# Nanobody design against a STAS domain-containing protein from Mycobacteriaceae

Target sequence: MTTPLTVQTRREEDTVVLEAVGEIDASNVSRFAEALDTATSQATDKLVVDLSAVEYLDSAAINVLVPHAESLHIVANPLLLRAFQVSGLAALARIDEAARDGNH

Starting nanobody (both chains numbered sequentially): EVQLVESGGGLVQAGGSLRLSCAASGFISSFNSMTWYRQAPGKEREWVAAIYSNGPIYYADSVKGRFTISRDNSKNTVYLQMNSLKPEDTAVYYCNVFKMKNVYDPYDYWGQGTQVTVSS

Co-folded model of the target and the binder:
């Protein structure tokens, strides 16, 4: 019933990173929202939200991200960028396009 | 095609108030968000306030406590009540509406803007 989504939080030095893999839609967005709320409370400055491996999201996912936007640094799969621009999220959050394979 | 027309801008002294309106030709109840942006001379456009279809309302820190966004679905109109205006609020104010079913099909519409000038 639920669309596949993996969400985990990790710490890289002094940075908290929330990583999502898969698709975010109405069937799983509450789990993403809970993870996001928890991760933002753990970050001392900005939370890194790694969406480089997210291939789909709908408006419910946008609604969850917007309340946190000014505290987020989003690493976005390129396919997400237009939706983030049009929704106004890009005006509020730092958004970087994901590196091709995560290497330098 | 949705058309948006802003009104209510003008010249006002610092400490004064203005109410901006954004009238839409379509049904505003069908949009995921309605947002006010502003752009001052020589600056990038900045997000000011938004109201999302699920209810949340958000403000930029620079306007929080002074500005209030609202909407009236029966009149297809979004409002921005601006109180305690400051010279740094001087800008062209734009209305934006956003709709998306999913990440592959986002779209928005913009108004032409209305000038707000705050004199000291």
């Amino acid at each position: 019933m639920t669309t596949p989504l993996t969400v985990q939080t990790r710490r890289e030095e002094d940075t908290v990173v929330l990583e999502a893999v898969g698709e975010i839609d109405a069937s799983n967005v509450s789990r993403f929202a809970e993870a996001l709320d928890t991760a933002t409370s753990q970050a001392t400055d900005k939370l890194v939200v790694d969406l480089s491996a997210v291939e789909y999201l709908d408006s419910a996912a946008i609604n969850v991200l917007v309340p946190h936007a000014e505290s987020l640094h989003i690493v976005a799969n390129p396919l997400l960028l237009r939706a983030f621009q049009v929704s106004g999220l890009a005006a509020l959050a730092r958004i970087d396009e994901a590196a091709r394979d995560g290497n330098h | 095609e949705v058309q948006l027309v802003e009104s209510g801008g003008g010249l006002v002294q610092a400490g004064g108030s203005l109410r901006l309106s954004c009238a839409a030709s379509g049904f505003i109840s069908s949009f995921n968000s309605m947002t006010w942006y502003r752009q001052a001379p020589g600056k990038e456009r900045e997000w000011v306030a938004a109201i999302y279809s699920n209810g949340p309302i958000y403000y930029a820190d620079s306007v929080k406590g002074r500005f209030t966004i609202s909407r009236d679905n029966s009149k297809n109109t979004v409002y921005l009540q601006m109180n305690s205006l400051k010279p740094e609020d001087t800008a062209v104010y734009y209305c934006n509406v956003f709709k998306m079913k999913n990440v592959y099909d986002p779209y928005d519409y913009w108004g032409q803007g209305t000038q707000v000038t705050v004199s000291s």

All structures and outcomes described here are computed predictions rather than experimental measurements.

## Trial 1: S33F

The change S33F, in the nanobody's CDR1, ranks worse than the starting design, which remains the incumbent. The serine only grazes target S87, and with phenylalanine the complex cannot be modelled with confidence. There may be too little room here for an aromatic ring.

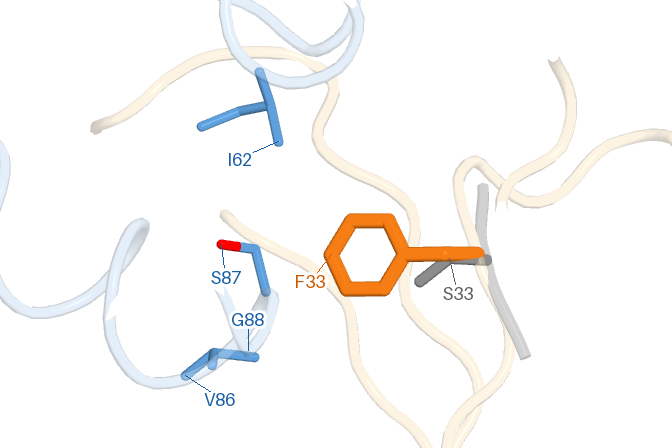
S33F beside target I62, V86, S87 and G88, with the old side chain gray, the new one orange and target residues blue. Each close-up shows one of several predicted models, with close polar atoms joined by dashes; only those that persist from model to model count as bonds in the text.

## Trial 2: S53H, N54L, Y104T

S53H and N54L in CDR2, with Y104T in CDR3, are predicted to weaken binding. In the incumbent, S53 brushes target N63 and N54 rests against it, while Y104 lies against target Y56 and L79 and hydrogen-bonds to the E55 backbone. Threonine could hardly match that reach, but the variant has no reliable pose, and any of the changes could be responsible.

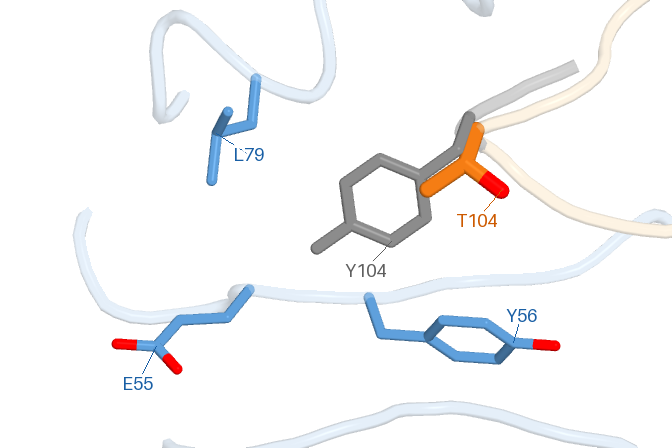
Y104T with target E55, Y56 and L79.

## Trial 3: F98H

With F98H in CDR3, the design ranks worse. Histidine still meets target V86 and S87, and binder Y52 even gains contact with target L92, so the contacts alone do not explain the decline. A smaller, more polar ring plausibly makes a poorer partner for the valine.

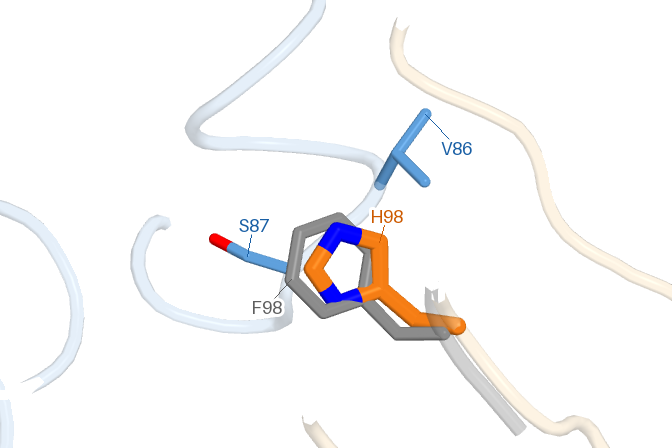
F98H with target V86 and S87.

## Trial 4: N32D, Y58H, Y107I

Together, N32D in CDR1, Y58H in CDR2 and Y107I in CDR3 are predicted to bind more tightly, and all are carried into the new incumbent. Binder Y58 simply leans on target V66, whereas histidine hydrogen-bonds to the V66 backbone and to E70, and sits against E70 and L92. Binder Y52 also reaches target L92, though M100 loses target A83.

Positions 32 and 107 remain marginal, near target S59 and V86 respectively. The histidine's polar contacts are an attractive explanation, but this trial does not isolate them.

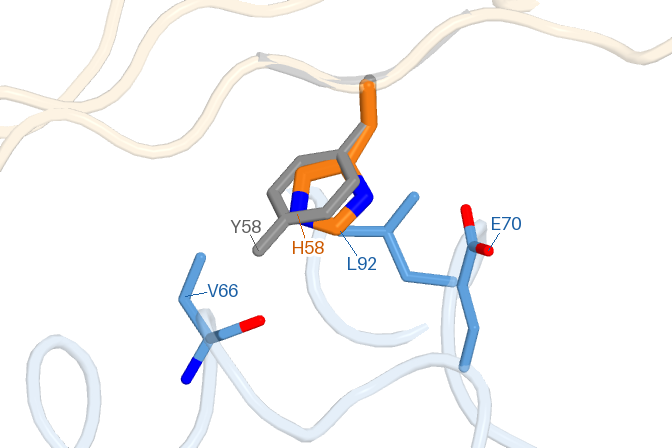
Y58H with target V66, E70 and L92, the old binder superimposed on the new pose.

## Trial 5: Y52F, N102A, Y104D

Combining Y52F in CDR2 with N102A and Y104D in CDR3 ranks far worse. No dependable pose emerges. Y52F removes the hydroxyl suited to bonding with the target S87 backbone, N102A shortens a side chain resting on target Y56, and Y104D puts a negative charge where a ring covered target Y56 and L79, close to the acidic E55. Each is a plausible liability.

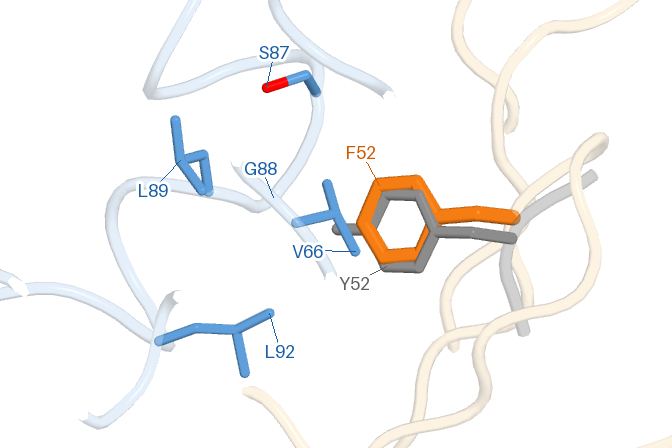
Y52F with target V66, S87, G88, L89 and L92.

## Trial 6: V103T

Predicted binding is weaker with V103T in CDR3. Threonine keeps the backbone-to-backbone hydrogen bond with target L57 and the contacts with L57 and L80, but lets go of Y56 and L79. Binder M100 regains target A83. Since valine and threonine are similar in shape, the likely cost is exchanging a methyl for a hydroxyl among leucines.

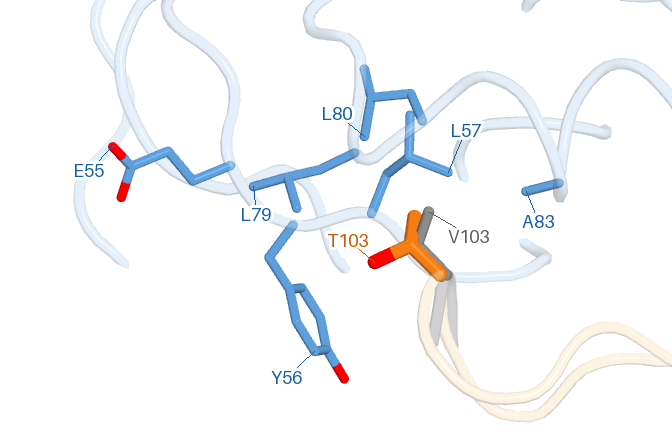
V103T with target E55, Y56, L57, L79, L80 and A83.

## Trial 7: H58W

H58W ranks about level with the incumbent, so histidine stays. Tryptophan gives up the hydrogen bonds to target V66 and E70 and instead spreads across V66, A69, E70 and L92. Broader packing seems to make up for the lost polar contacts.

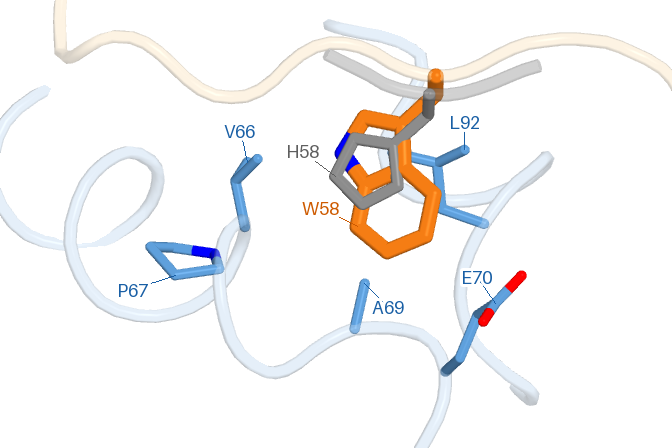
H58W with target V66, P67, A69, E70 and L92.

## Trial 8: P56V

The CDR2 change P56V is predicted to bind far more tightly and becomes the incumbent. Valine touches target V66 and P67 just as proline does, so the differences lie elsewhere. Binder S53 now hydrogen-bonds to target N63, and framework K64 forms a salt bridge with target E70. Meanwhile, binder H58 loses its hydrogen bond to E70, Y52 leaves target L92, and P106 leaves target V86.

Proline restricts the backbone, and replacing it may let CDR2 settle more favorably while keeping a compact nonpolar contact.

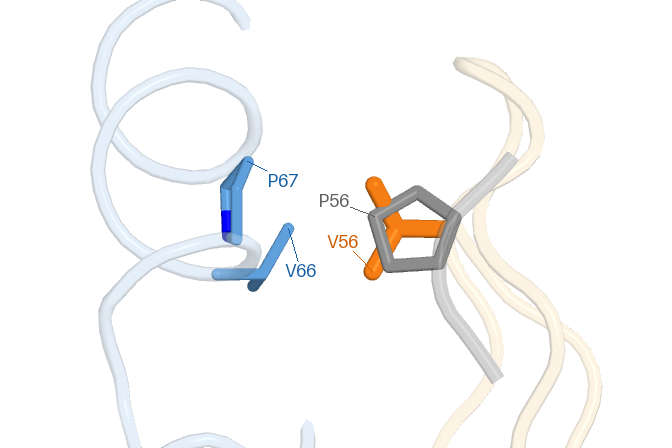
P56V with target V66 and P67.

## Trial 9: D32L, V56L

Introducing D32L and V56L together ranks far worse. Binder D32, which in this incumbent hydrogen-bonds to target S59, gives way to a leucine that only packs against S59 and I62. Binder L56 keeps valine's partners, target V66 and P67. In CDR3, M100 loses target S59 and P106 loses target A83. The missing hydrogen bond or the longer side chain at 56 could be at fault.

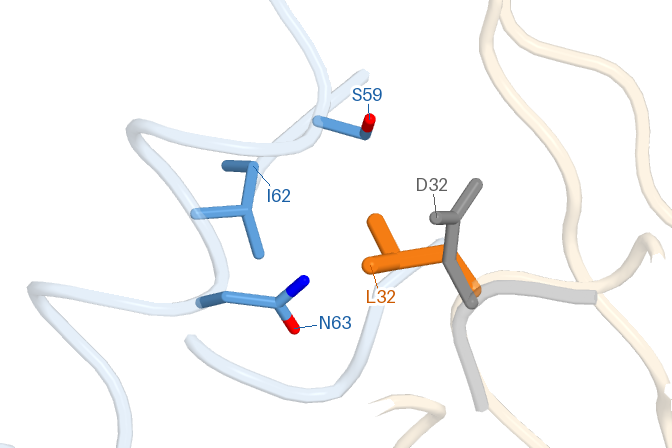
D32L with target S59, I62 and N63.

## Trial 10: Y52F, S53D, Y59H

A variant carrying Y52F, S53D and Y59H, all in CDR2, is predicted to bind more weakly. Binder F52 rests on target V66 and L92 but lacks tyrosine's hydrogen bond to the S87 backbone. D53 abandons serine's bond to target N63, and H59 loses tyrosine's faint contact with target E70. Binder F98 picks up target I62, but the added nonpolar contact apparently does not repay the lost hydrogen bonds.

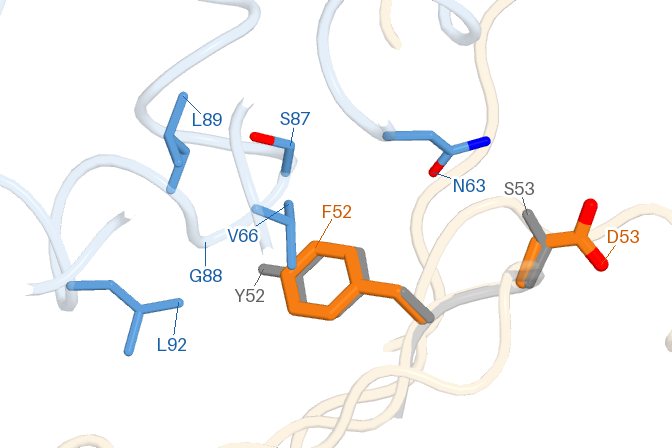
Y52F and S53D with target N63, V66, S87, G88, L89 and L92.

## Trial 11: Y52V

On its own, Y52V ranks far worse. Valine has neither the ring that lies against target V66 nor the hydroxyl to reach the S87 backbone, and the nanobody can no longer be placed with confidence. This points to Y52 as an anchor of the interface.

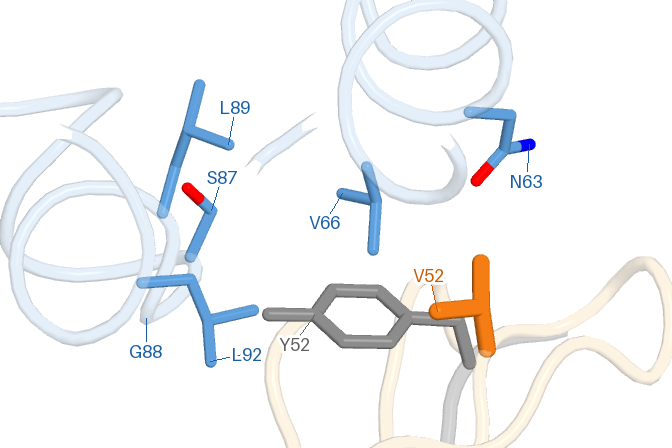
Y52V with target N63, V66, S87, G88, L89 and L92.

## Trial 12: N102T, V103I

Pairing N102T with V103I gives weaker predicted binding. Threonine keeps asparagine's contact with target Y56. Isoleucine adds target A83 to valine's partners, but the backbone hydrogen bond to target L57 disappears, and neighboring binder Y104 comes away from target Y56. The tip of CDR3 appears to be seated less well.

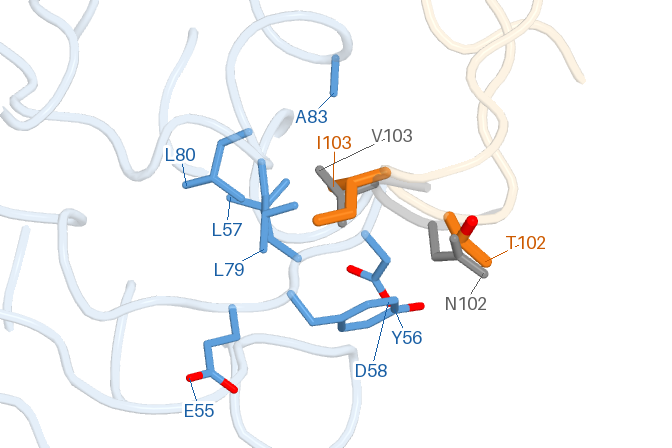
V103I and N102T with target E55, Y56, L57, D58, L79, L80 and A83.

## Trial 13: V56L, N96I, F98E

V56L, together with N96I and F98E in CDR3, ranks far worse. In the incumbent, V56 meets target V66 and P67, N96 only skims target V86, and F98 covers V86 and S87. A charged glutamate against that valine is a natural suspect, given F98H. However, the pose is too uncertain to read, and V56L also features in trial 9's decline.

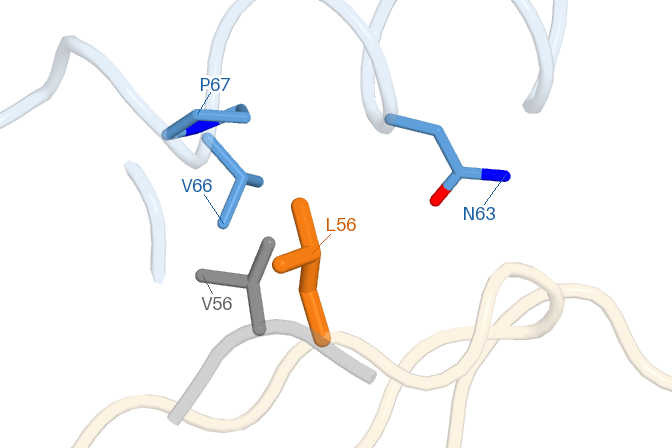
V56L with target N63, V66 and P67.

## Trial 14: V103I

Tested alone, V103I is predicted to bind more weakly. This time the backbone bond to target L57 survives, so its loss is not needed for a decline. Isoleucine again reaches target A83, and binder Y104 again loses target Y56. The extra carbon may be enough to nudge the adjacent tyrosine out of place.

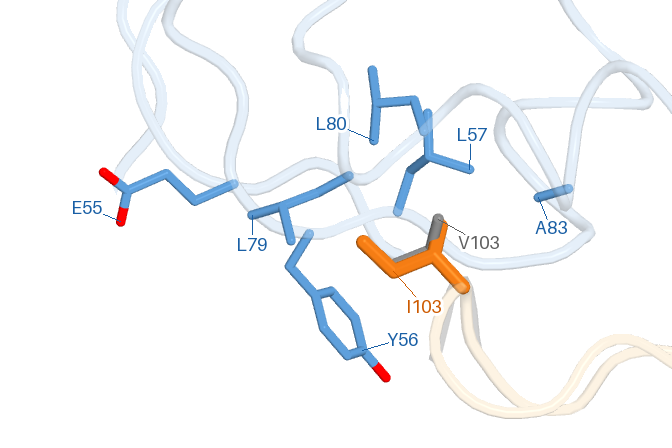
V103I with target E55, Y56, L57, L79, L80 and A83.

## Trial 15: S33A, P106F

With S33A in CDR1 and P106F in CDR3, the design ranks better and takes over as incumbent. Alanine, like serine, scarcely reaches target S87. Phenylalanine keeps proline's contacts with target R82 and A83 and extends to V86. Nearby, binder M100 gains target L57 and N102 gains target D58, while V103 loses target Y56.

A broad ring lying along this helix could explain the gain, although its contribution cannot be separated from that of S33A.

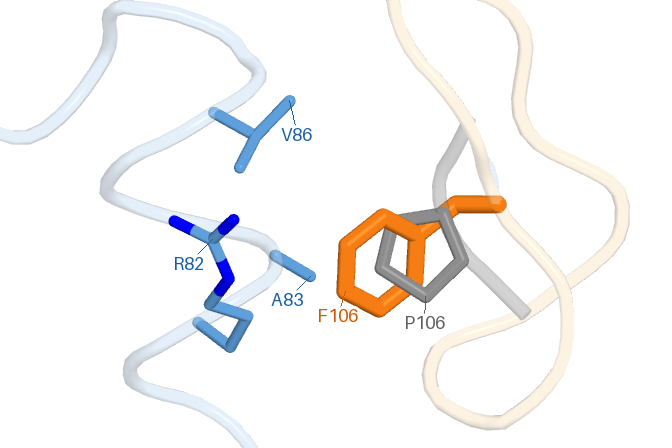
P106F with target R82, A83 and V86.

## Trial 16: Y52K, F98S

Y52K and F98S together are predicted to bind far more weakly. They strip away the aromatic rings that meet target V66, V86 and S87, leaving a flexible charged chain and a small polar one. No trustworthy pose results, consistent with the earlier losses at each position.

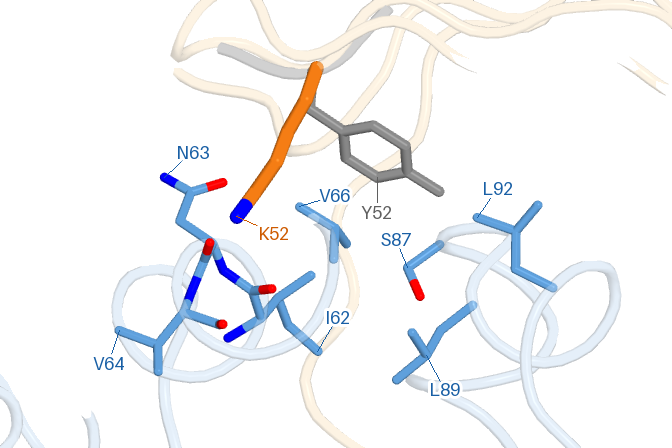
Y52K with target I62, N63, V64, V66, S87, L89 and L92, the variant superimposed on the earlier design's pose.

## Trial 17: D32N

Reverting with D32N leaves the ranking essentially unchanged, and the incumbent keeps its aspartate. Either residue makes only glancing contact with target S59 in this background. The charge seems unimportant, which suggests that trial 4's gain owes more to Y58H or Y107I.

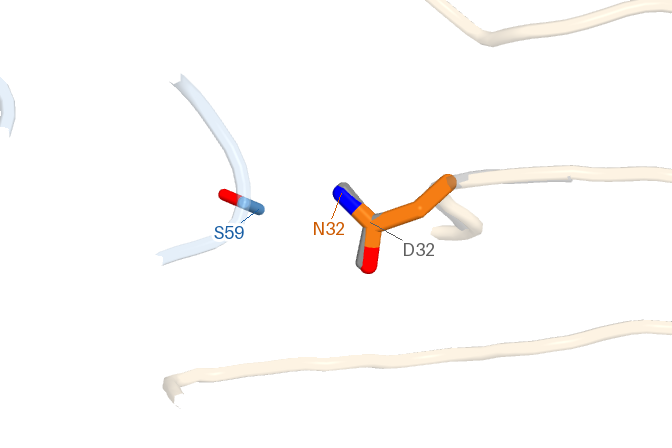
D32N with target S59.

## The final design

The best design overall comes from trial 15 and carries N32D, S33A, P56V, Y58H, P106F and Y107I. It ranks far better than the start, and its interface is predicted with confidence.

Final sequence: EVQLVESGGGLVQAGGSLRLSCAASGFISSFDAMTWYRQAPGKEREWVAAIYSNGVIHYADSVKGRFTISRDNSKNTVYLQMNSLKPEDTAVYYCNVFKMKNVYDFIDYWGQGTQVTVSS

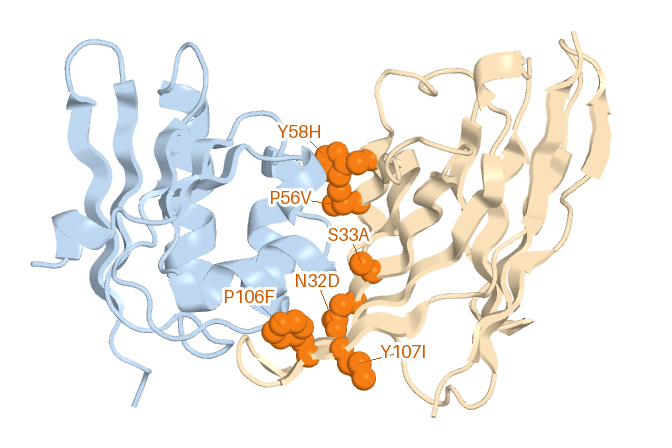
The final complex, with the target pale blue, the binder pale orange and side chains that differ from the start as orange spheres.

## What this target wants

The predictions favor nonpolar packing on the target's helices, secured by hydrogen bonds to exposed backbone. In CDR2, they favor tyrosine at 52, against target V66 and the S87 backbone, and valine rather than proline at 56, against target V66 and P67. Binder S53 and N54 supply polar contacts to target N63. Position 58 accepts histidine or tryptophan beside target E70 and L92. From the framework, K64 pairs with target E70, and W47 covers target A91 and L92.

In CDR3, they favor phenylalanine at 98 against target V86 and S87 and, less certainly, at 106 along target R82, A83 and V86. Binder M100 spans target L57, I62 and A83. Valine suits position 103, pairing its backbone with target L57 and packing against L57 and L80, while binder Y104 lies on target Y56 and bonds to the E55 backbone.

The predictions argue against a bulky ring at binder position 33, replacing Y52, adding polarity at 98, and making 103 either more polar or larger. Leucine at 56 and shorter residues at 104 also look unfavorable, though they are tested only alongside other changes.